The target was a plasmid stabilization protein from Bacillota.

Target sequence: MKYSVIRTDKFNDQLTDIILYINATFSKKEAIEYLDFLEIQINNLSEFLYIGVVPSYQPIAKQGYRALVCKQNIIFYKVNEEKKEIVLHIIVSSKKNYLYMI

Starting minibinder: MKLEEALSQLSDEAELIMRQLIYMIKIELKNGKDISEVKREAKRFLRRFDKRDIKLFIKIFEEALKKIKEEIE

Computed backbone of the complex, before any changes:
Amino acid sequence: MKYSVIRTDKFNDQLTDIILYINATFSKKEAIEYLDFLEIQINNLSEFLYIGVVPSYQPIAKQGYRALVCKQNIIFYKVNEEKKEIVLHIIVSSKKNYLYMI
Amino acid sequence: MKLEEALSQLSDEAELIMRQLIYMIKIELKNGKDISEVKREAKRFLRRFDKRDIKLFIKIFEEALKKIKEEIE
């Protein structure tokens, strides 16, 4: 009973930027470990659709976004129950003002 | 050739991007997505890379698919 996982091009680009940043700043090993961690989190999300929190910022919450905290980053996603899909829209650093990036 | 050996032949940045792709398709295949759709998505993702590496990328993608199918079965 797993939903399909859809990734936007924006999500893919942002994730690439994150893993290349980790590689340049820390190491390739740490970048790979972060990808391993994300695979587990996303796979878990496909079974437990609403495990992410509803954002406290109402305009984002009203759009149907949920937030999954993934260490230093946040995945903003939506559940499409009609298509049985989870759509991963963006992944951004928790230290950035992501309100202007949505 | 084993998947990890093939990945190690890439530059560090290309390896990480390929690992991102592999994780993406693994989740999709485990969730029952049609393999022809997964291949189309992978092709679209790979168009972002230097053509000099495309032959090696395709080989790595095919090895990853084989390994993922074995895990599902």

All structures here were computed models of target and binder together, and every binding outcome was a prediction drawn from them, not a measurement.

The Leu16→Asp/Arg48→Leu variant was predicted to bind far worse than the starting binder and was dropped. No reliable pose emerged. Leu16, on the binder's second helix, had lain against the target's Asn23, Lys28 and Ala31, while Arg48, on the third, had formed a salt bridge with the target's Asp13. Burying a carboxylate or breaking that ion pair could each have been costly.

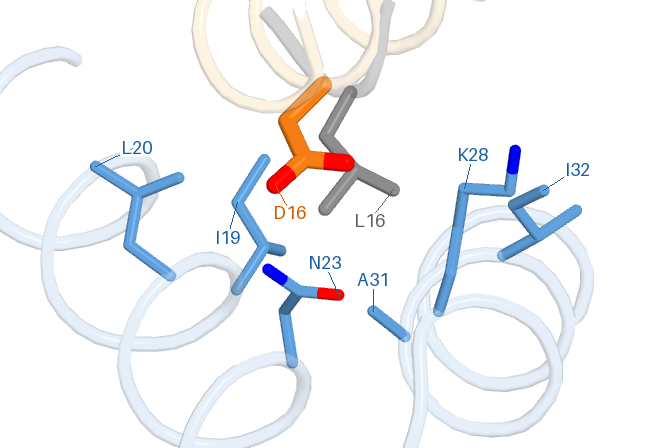
Leu16→Asp laid onto the earlier pose near target Asn23, Lys28 and Ala31, with the old side chain gray, the new one orange and target residues blue. Each close-up shows one of several predicted models, with close polar atoms joined by dashes; the text follows the consensus of the predictions, so the two can differ.

With Ile17→Ala/Asn31→Ser, predicted binding was looser, and the starting binder remained the working design. Alanine lost isoleucine's contact with the target's Thr16. Asn31 had hydrogen-bonded to the backbone of the target's Tyr3, which the shorter serine only grazed. Either shortening could have mattered.

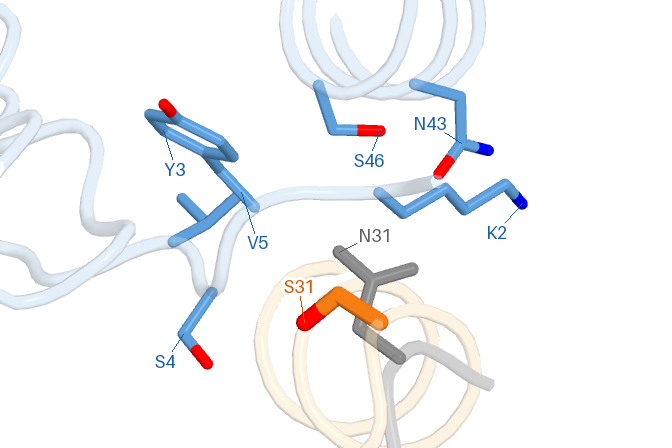
Asn31→Ser beside target Lys2, Tyr3, Ser4 and Val5.

Carrying Leu16→Gln/Ile17→Val, the binder was expected to bind far worse than the working design, and it found no convincing pose. Valine trimmed the side chain facing the target's Thr16. Glutamine's amide carries no charge, which suggested that polarity alone might be unwelcome in leucine's place.

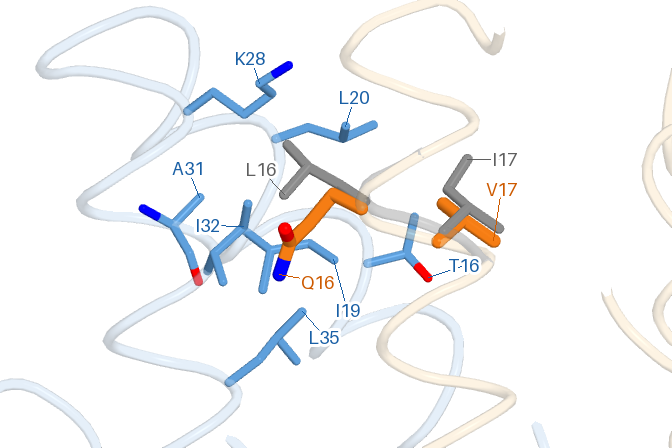
Leu16→Gln/Ile17→Val laid onto the earlier pose near target Thr16, Ile19, Leu20 and Ala31.

The Ile27→Gln/Ile72→Leu variant was predicted to bind better and became the working design. Ile27, on the second helix, had touched the target's Val5, Glu39 and Ile42. Glutamine kept the Val5 contact and hydrogen-bonded to the target's Arg7, plausibly suiting a partly charged surface. Residue 72, on the fourth helix, made no lasting contact, but its share of the gain could not be separated.

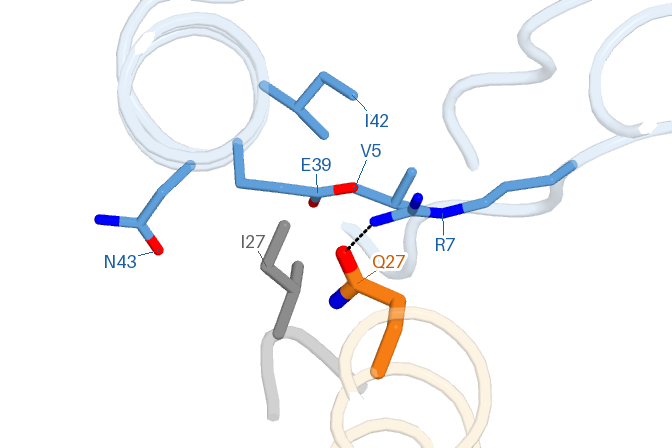
Ile27→Gln among target Val5, Arg7, Glu39 and Ile42.

With Leu16→Asp/Gln27→Lys, modelled binding was far looser, and no dependable pose was found. Aspartate brought charge to where leucine had met the target's Leu20, Asn23, Ala31 and Ile32, a largely nonpolar patch. Lysine replaced the hydrogen-bond partner of the target's Arg7 with a potentially repulsive positive charge.

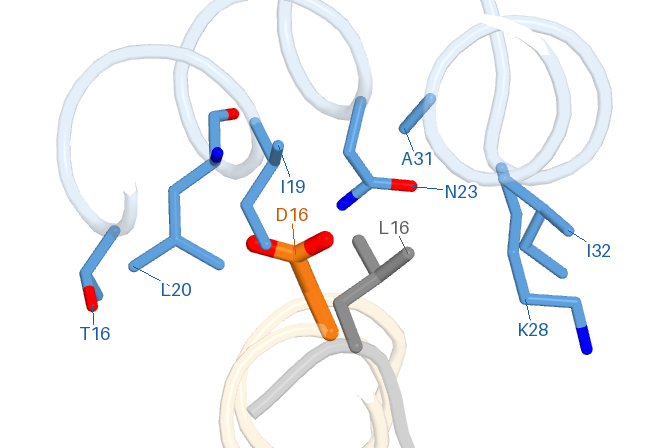
Leu16→Asp laid onto the earlier pose near target Leu20, Asn23, Ala31 and Ile32.

Carrying Leu16→Gly/Met24→Phe/Arg48→Tyr, the binder was predicted to bind far worse and could not be placed with confidence. Glycine removed the leucine side chain and tends to destabilize helices. The other swaps put a ring where methionine had touched the target's Asn12 and removed the charge paired with its Asp13.

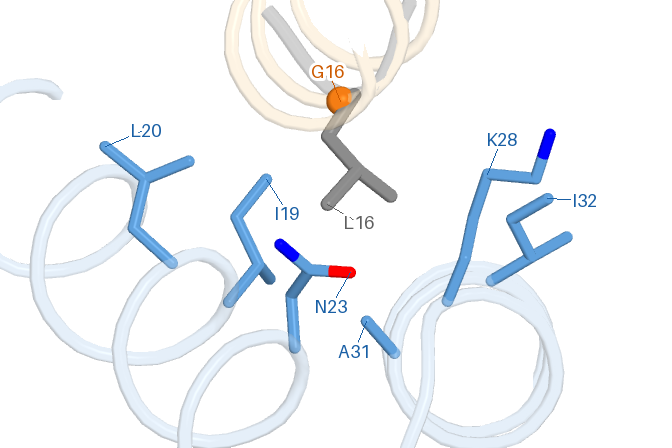
Leu16→Gly laid onto the earlier pose near target Leu20, Asn23, Ala31 and Ile32.

The Arg19→Trp/Gln27→Ala variant brought no predicted gain or loss and was set aside. Tryptophan rested on the target's Ile32, as arginine had. Alanine gave up the Val5 contact and the bond to Arg7 on the target, so these were probably dispensable, unless tryptophan compensated.

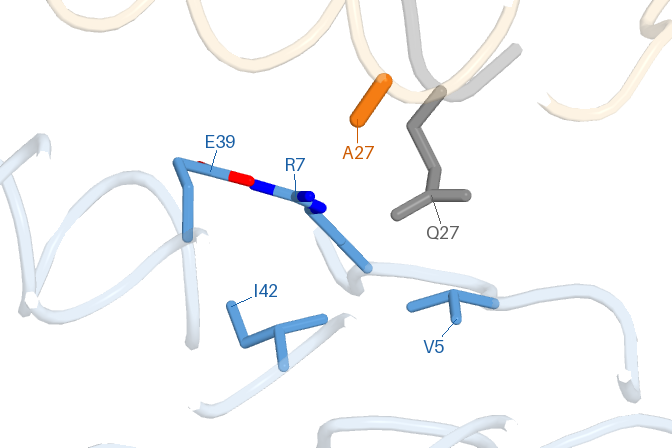
Gln27→Ala near target Val5, Arg7 and Glu39.

With Lys2→Asn/Met24→Ile/Phe61→Met, predicted binding was tighter, and all three swaps entered the working design. Only residue 24, on the second helix, steadily touched the target, meeting its Asn12 both before and after. The binder's Gln27 even lost its hydrogen bond to the target's Arg7, so the contacts left the improvement unexplained.

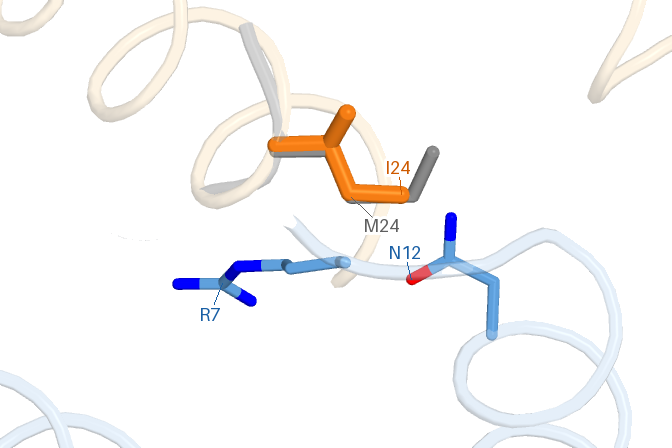
Met24→Ile beside target Arg7 and Asn12.

Carrying Lys43→Met/Phe45→Pro/Asp50→Thr, the binder was expected to bind like the working design, which was retained. Residues 43 and 50 made no regular target contact. Proline, usually disruptive in a helix, lost phenylalanine's contact with the target's Asn12, and the salt bridge from binder Arg48 to target Asp13 also disappeared. These third-helix contacts therefore seemed secondary.

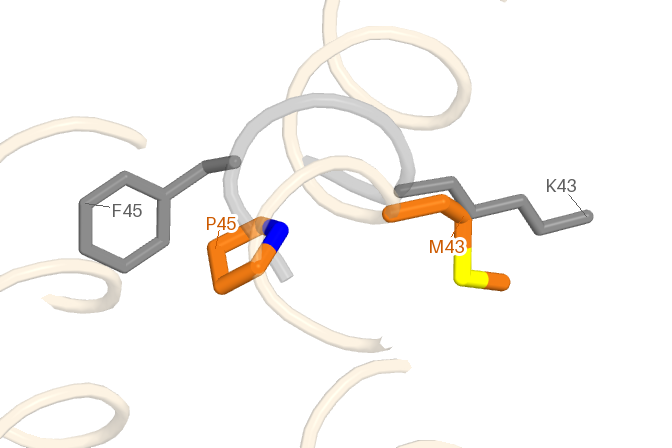
Phe45→Pro and Lys43→Met, with the old binder laid onto the new pose and no target residue close enough to draw.

The Gln9→Gly/Phe57→Met variant was predicted to bind better and was adopted as the working design. Neither position, on the first and fourth helices respectively, held a contact with the target. The binder's Leu16 regained its contact with the target's Lys28, so a small change in how the helices sat may have helped indirectly.

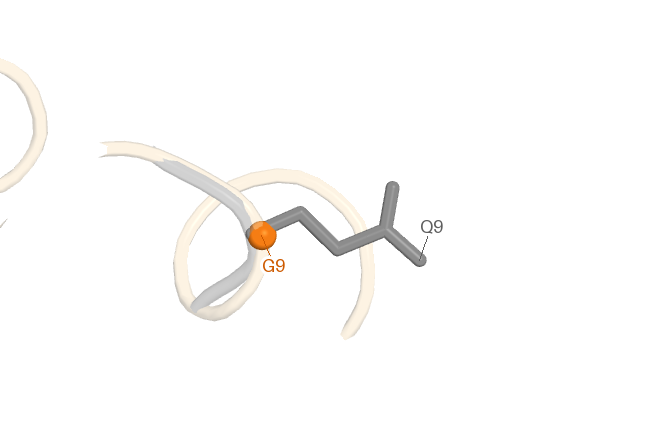
Gln9→Gly, with no target residue near enough to draw.

With Met18→Ala/Asp34→Ser, computed binding was looser, and the pair was discarded. Neither the second-helix methionine nor the loop aspartate had engaged the target, nor did their replacements. The binder's Gln20 lost touch with the target's Leu35 while other contacts appeared, leaving no clear explanation.

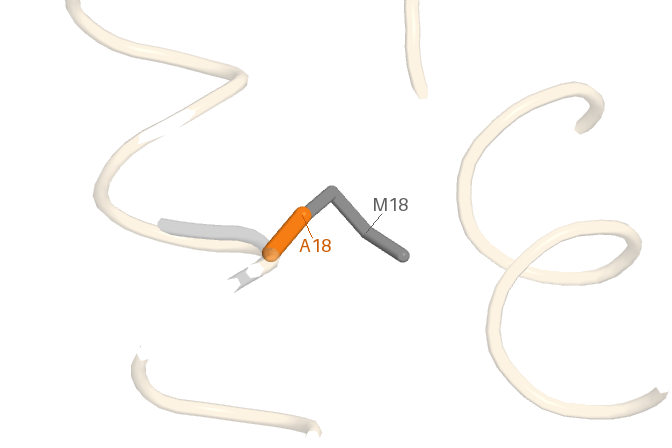
Met18→Ala, with no target residue within drawing range.

Carrying Leu16→Phe/Ile17→Leu, the binder was predicted to bind far worse. Phenylalanine occupied much the same patch, trading the target's Leu20 for Ile19, and the new Leu17 settled against the target's Thr16. However, the binder's Gln20 lost its packing against both Thr16 and Leu35. The rigid ring may have displaced neighboring contacts, suggesting that shape mattered as well as hydrophobicity.

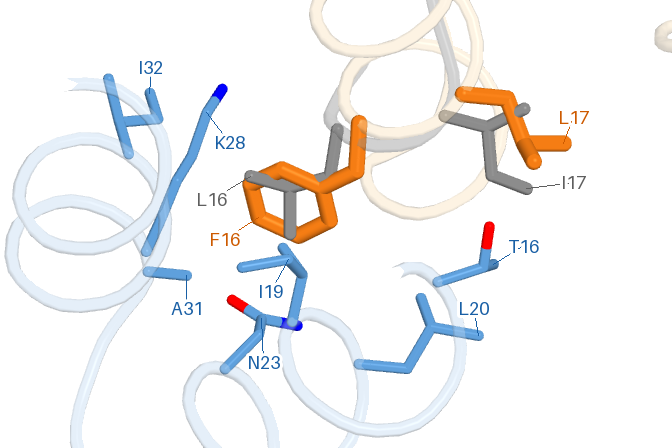
Leu16→Phe/Ile17→Leu among target Thr16, Ile19, Leu20, Ala31 and Ile32.

The Glu15→Trp/Tyr23→Glu variant was dropped, with worse predicted binding. On the second helix, tryptophan lay against the target's Lys28 and Ile32 but forfeited glutamate's salt bridge to the lysine. Tyr23 had covered the target's Leu35 and Glu39 and hydrogen-bonded to its Asp36. Glutamate kept none of this and was probably ill suited to those acidic neighbors.

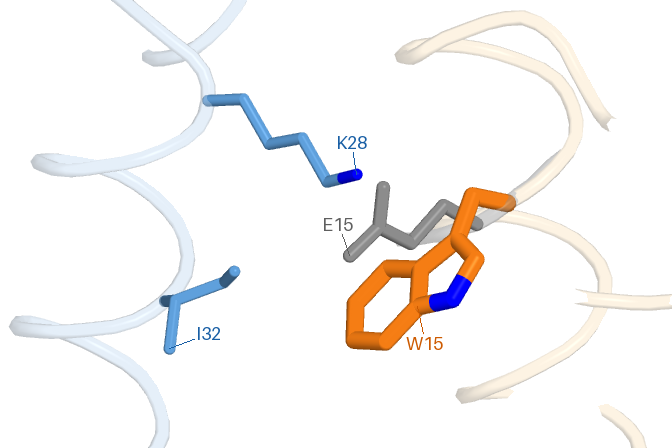
Glu15→Trp beside target Lys28 and Ile32.

With Arg19→Met/Arg44→Lys, modelled binding was looser than the working design's. Methionine still touched the target's Ile32, and lysine preserved the salt bridge to its Asp9. The binder's Glu41, however, came close to that same aspartate, and like-charge repulsion may have contributed.

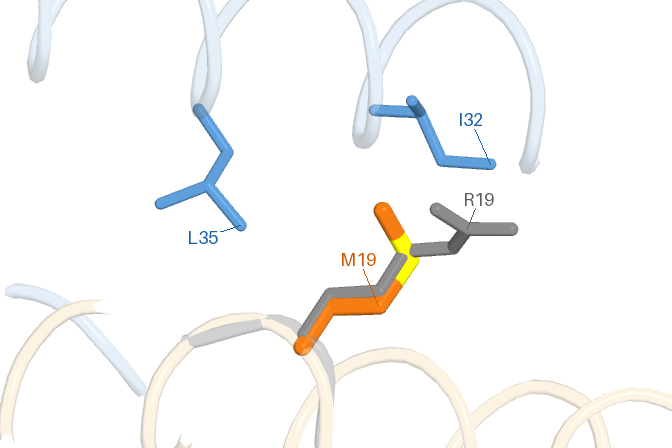
Arg19→Met beside target Ile32 and Leu35.

Carrying Leu3→Ile/Ser11→Thr/Glu28→Asp, the binder was expected to bind like the working design, and the swaps were not kept. All were conservative, and none had a steady target partner. Glu28 had paired with the target's Arg7 in the starting binder, but that bridge was already gone.

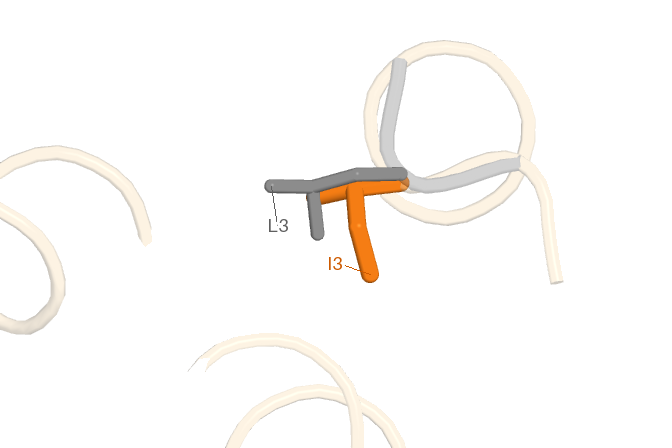
Leu3→Ile, with no target residue close enough to draw.

The Glu13→Gln/Tyr23→Phe variant was predicted to bind worse and was dropped. Glutamine kept glutamate's contact with the target's Leu20. Phenylalanine, lacking the hydroxyl, lost the hydrogen bond to the target's Asp36 and also left its Leu35. This made the tyrosine swap the likelier cause, although it was not tested alone.

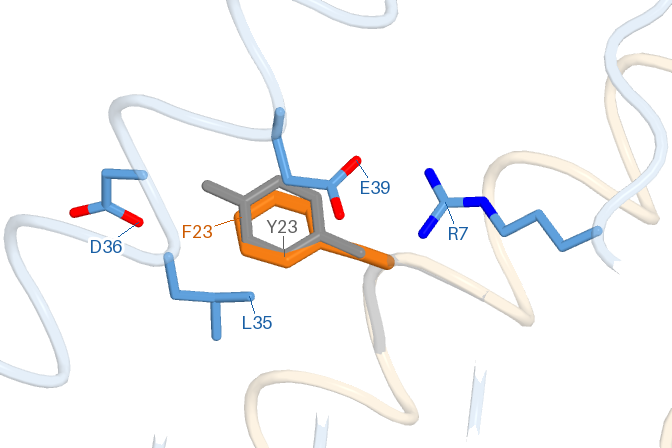
Tyr23→Phe near target Leu35, Asp36 and Glu39.

With Lys30→Glu/Lys43→Met, predicted binding was essentially unchanged, as was the working design. Glutamate, late in the second helix, merely brushed the target's Lys2 and formed no salt bridge despite the opposite charges. Residue 43 again made no lasting contact.

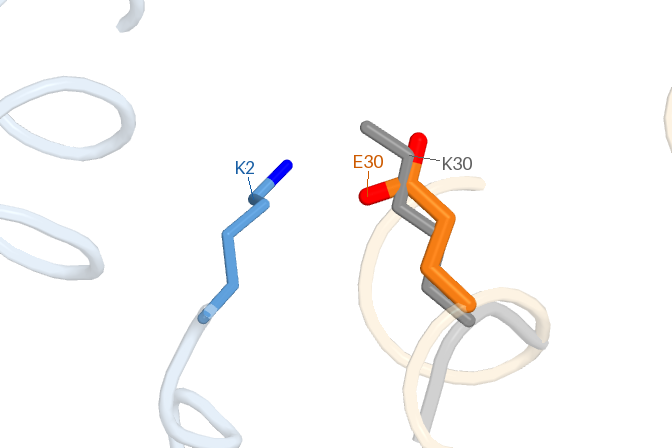
Lys30→Glu near target Lys2.

Carrying Ile24→Gln/Asn31→Asp, the binder was expected to bind about as well as the working design and did not replace it. Glutamine turned a simple contact with the target's Asn12 into a hydrogen bond and reached its Arg7. Aspartate preserved asparagine's contact with target Ser4 and bond to the Val5 backbone. The binder's Gln27 gained hydrogen bonds too, but such bonds may only repay the cost of displacing water.

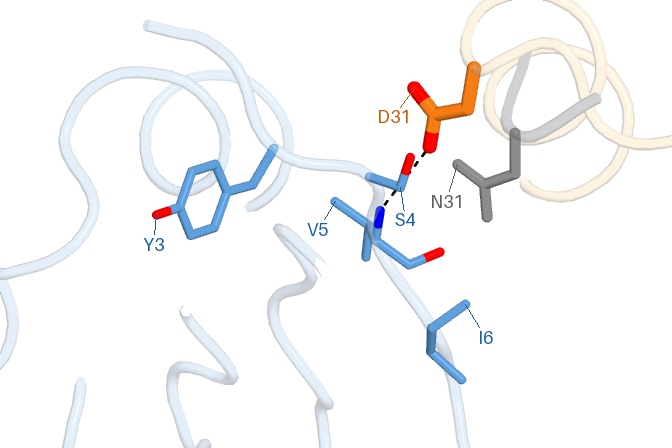
Asn31→Asp along target Tyr3, Ser4, Val5 and Ile6.

The Leu16→Tyr/Tyr23→Asn variant was predicted to bind far worse, gave no trustworthy pose and was dropped. Tyrosine probably crowded the patch around the target's Ala31, while asparagine was likely too short to reproduce Tyr23's contacts with target Leu35, Asp36 and Glu39.

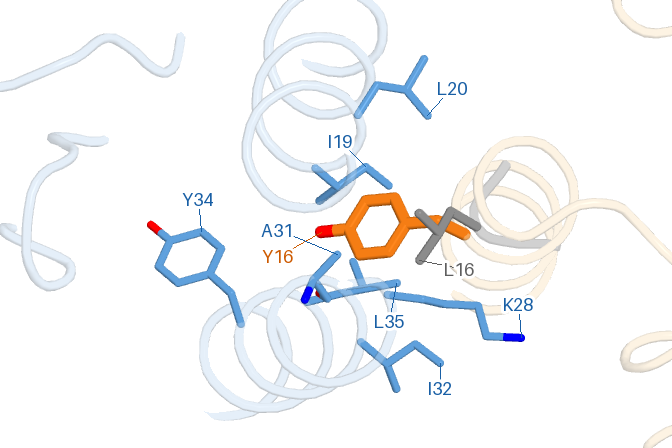
Leu16→Tyr laid onto the earlier pose near target Ile19, Leu20, Ala31 and Ile32.

The best design overall carried Lys2→Asn/Gln9→Gly/Met24→Ile/Ile27→Gln/Phe57→Met/Phe61→Met/Ile72→Leu. It was predicted to bind far better than the starting binder, with a confidently modelled interface.

Final minibinder: MNLEEALSGLSDEAELIMRQLIYIIKQELKNGKDISEVKREAKRFLRRFDKRDIKLMIKIMEEALKKIKEELE

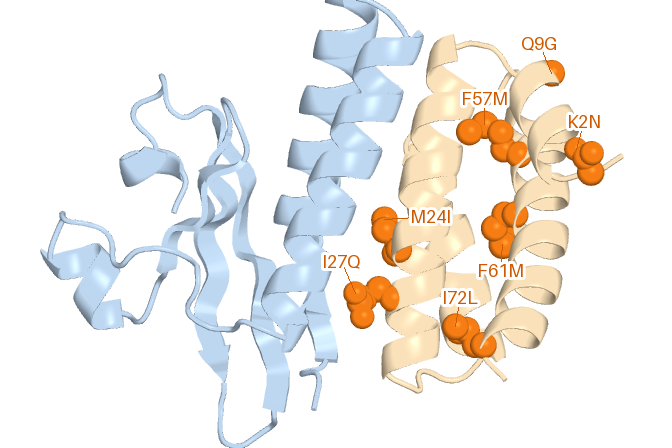
The final complex, with the target pale blue, the binder pale orange and side chains that differ from the start as orange spheres.

Against this target, the predictions favored an interface carried by the binder's second helix, with leucine at 16 seated among the target's Leu20, Asn23, Lys28, Ala31 and Ile32. Every variant with a charged, polar or aromatic residue or glycine there fared far worse, though each carried other swaps too. They also favored tyrosine at 23, offering a ring to the target's Leu35 and a hydroxyl to its Asp36. The binder's Gln20, never varied, hydrogen-bonded to the target's Thr16 and the backbone of its Asn12.

Around this center, the preferred models matched charges: binder Asp12 and Glu15 to target Lys28, and binder Arg44 and Arg48 to target Asp9 and Asp13, although the last pair appeared expendable. Position 31 suited asparagine or aspartate, able to reach the backbone of the target's strand, while 24 and 27 tolerated both polar and nonpolar side chains. The predictions argued against replacing Leu16, removing Tyr23's ring or hydroxyl, or bringing acidic groups near the target's carboxylates, and extra hydrogen bonds at the edge did not by themselves promise any gain.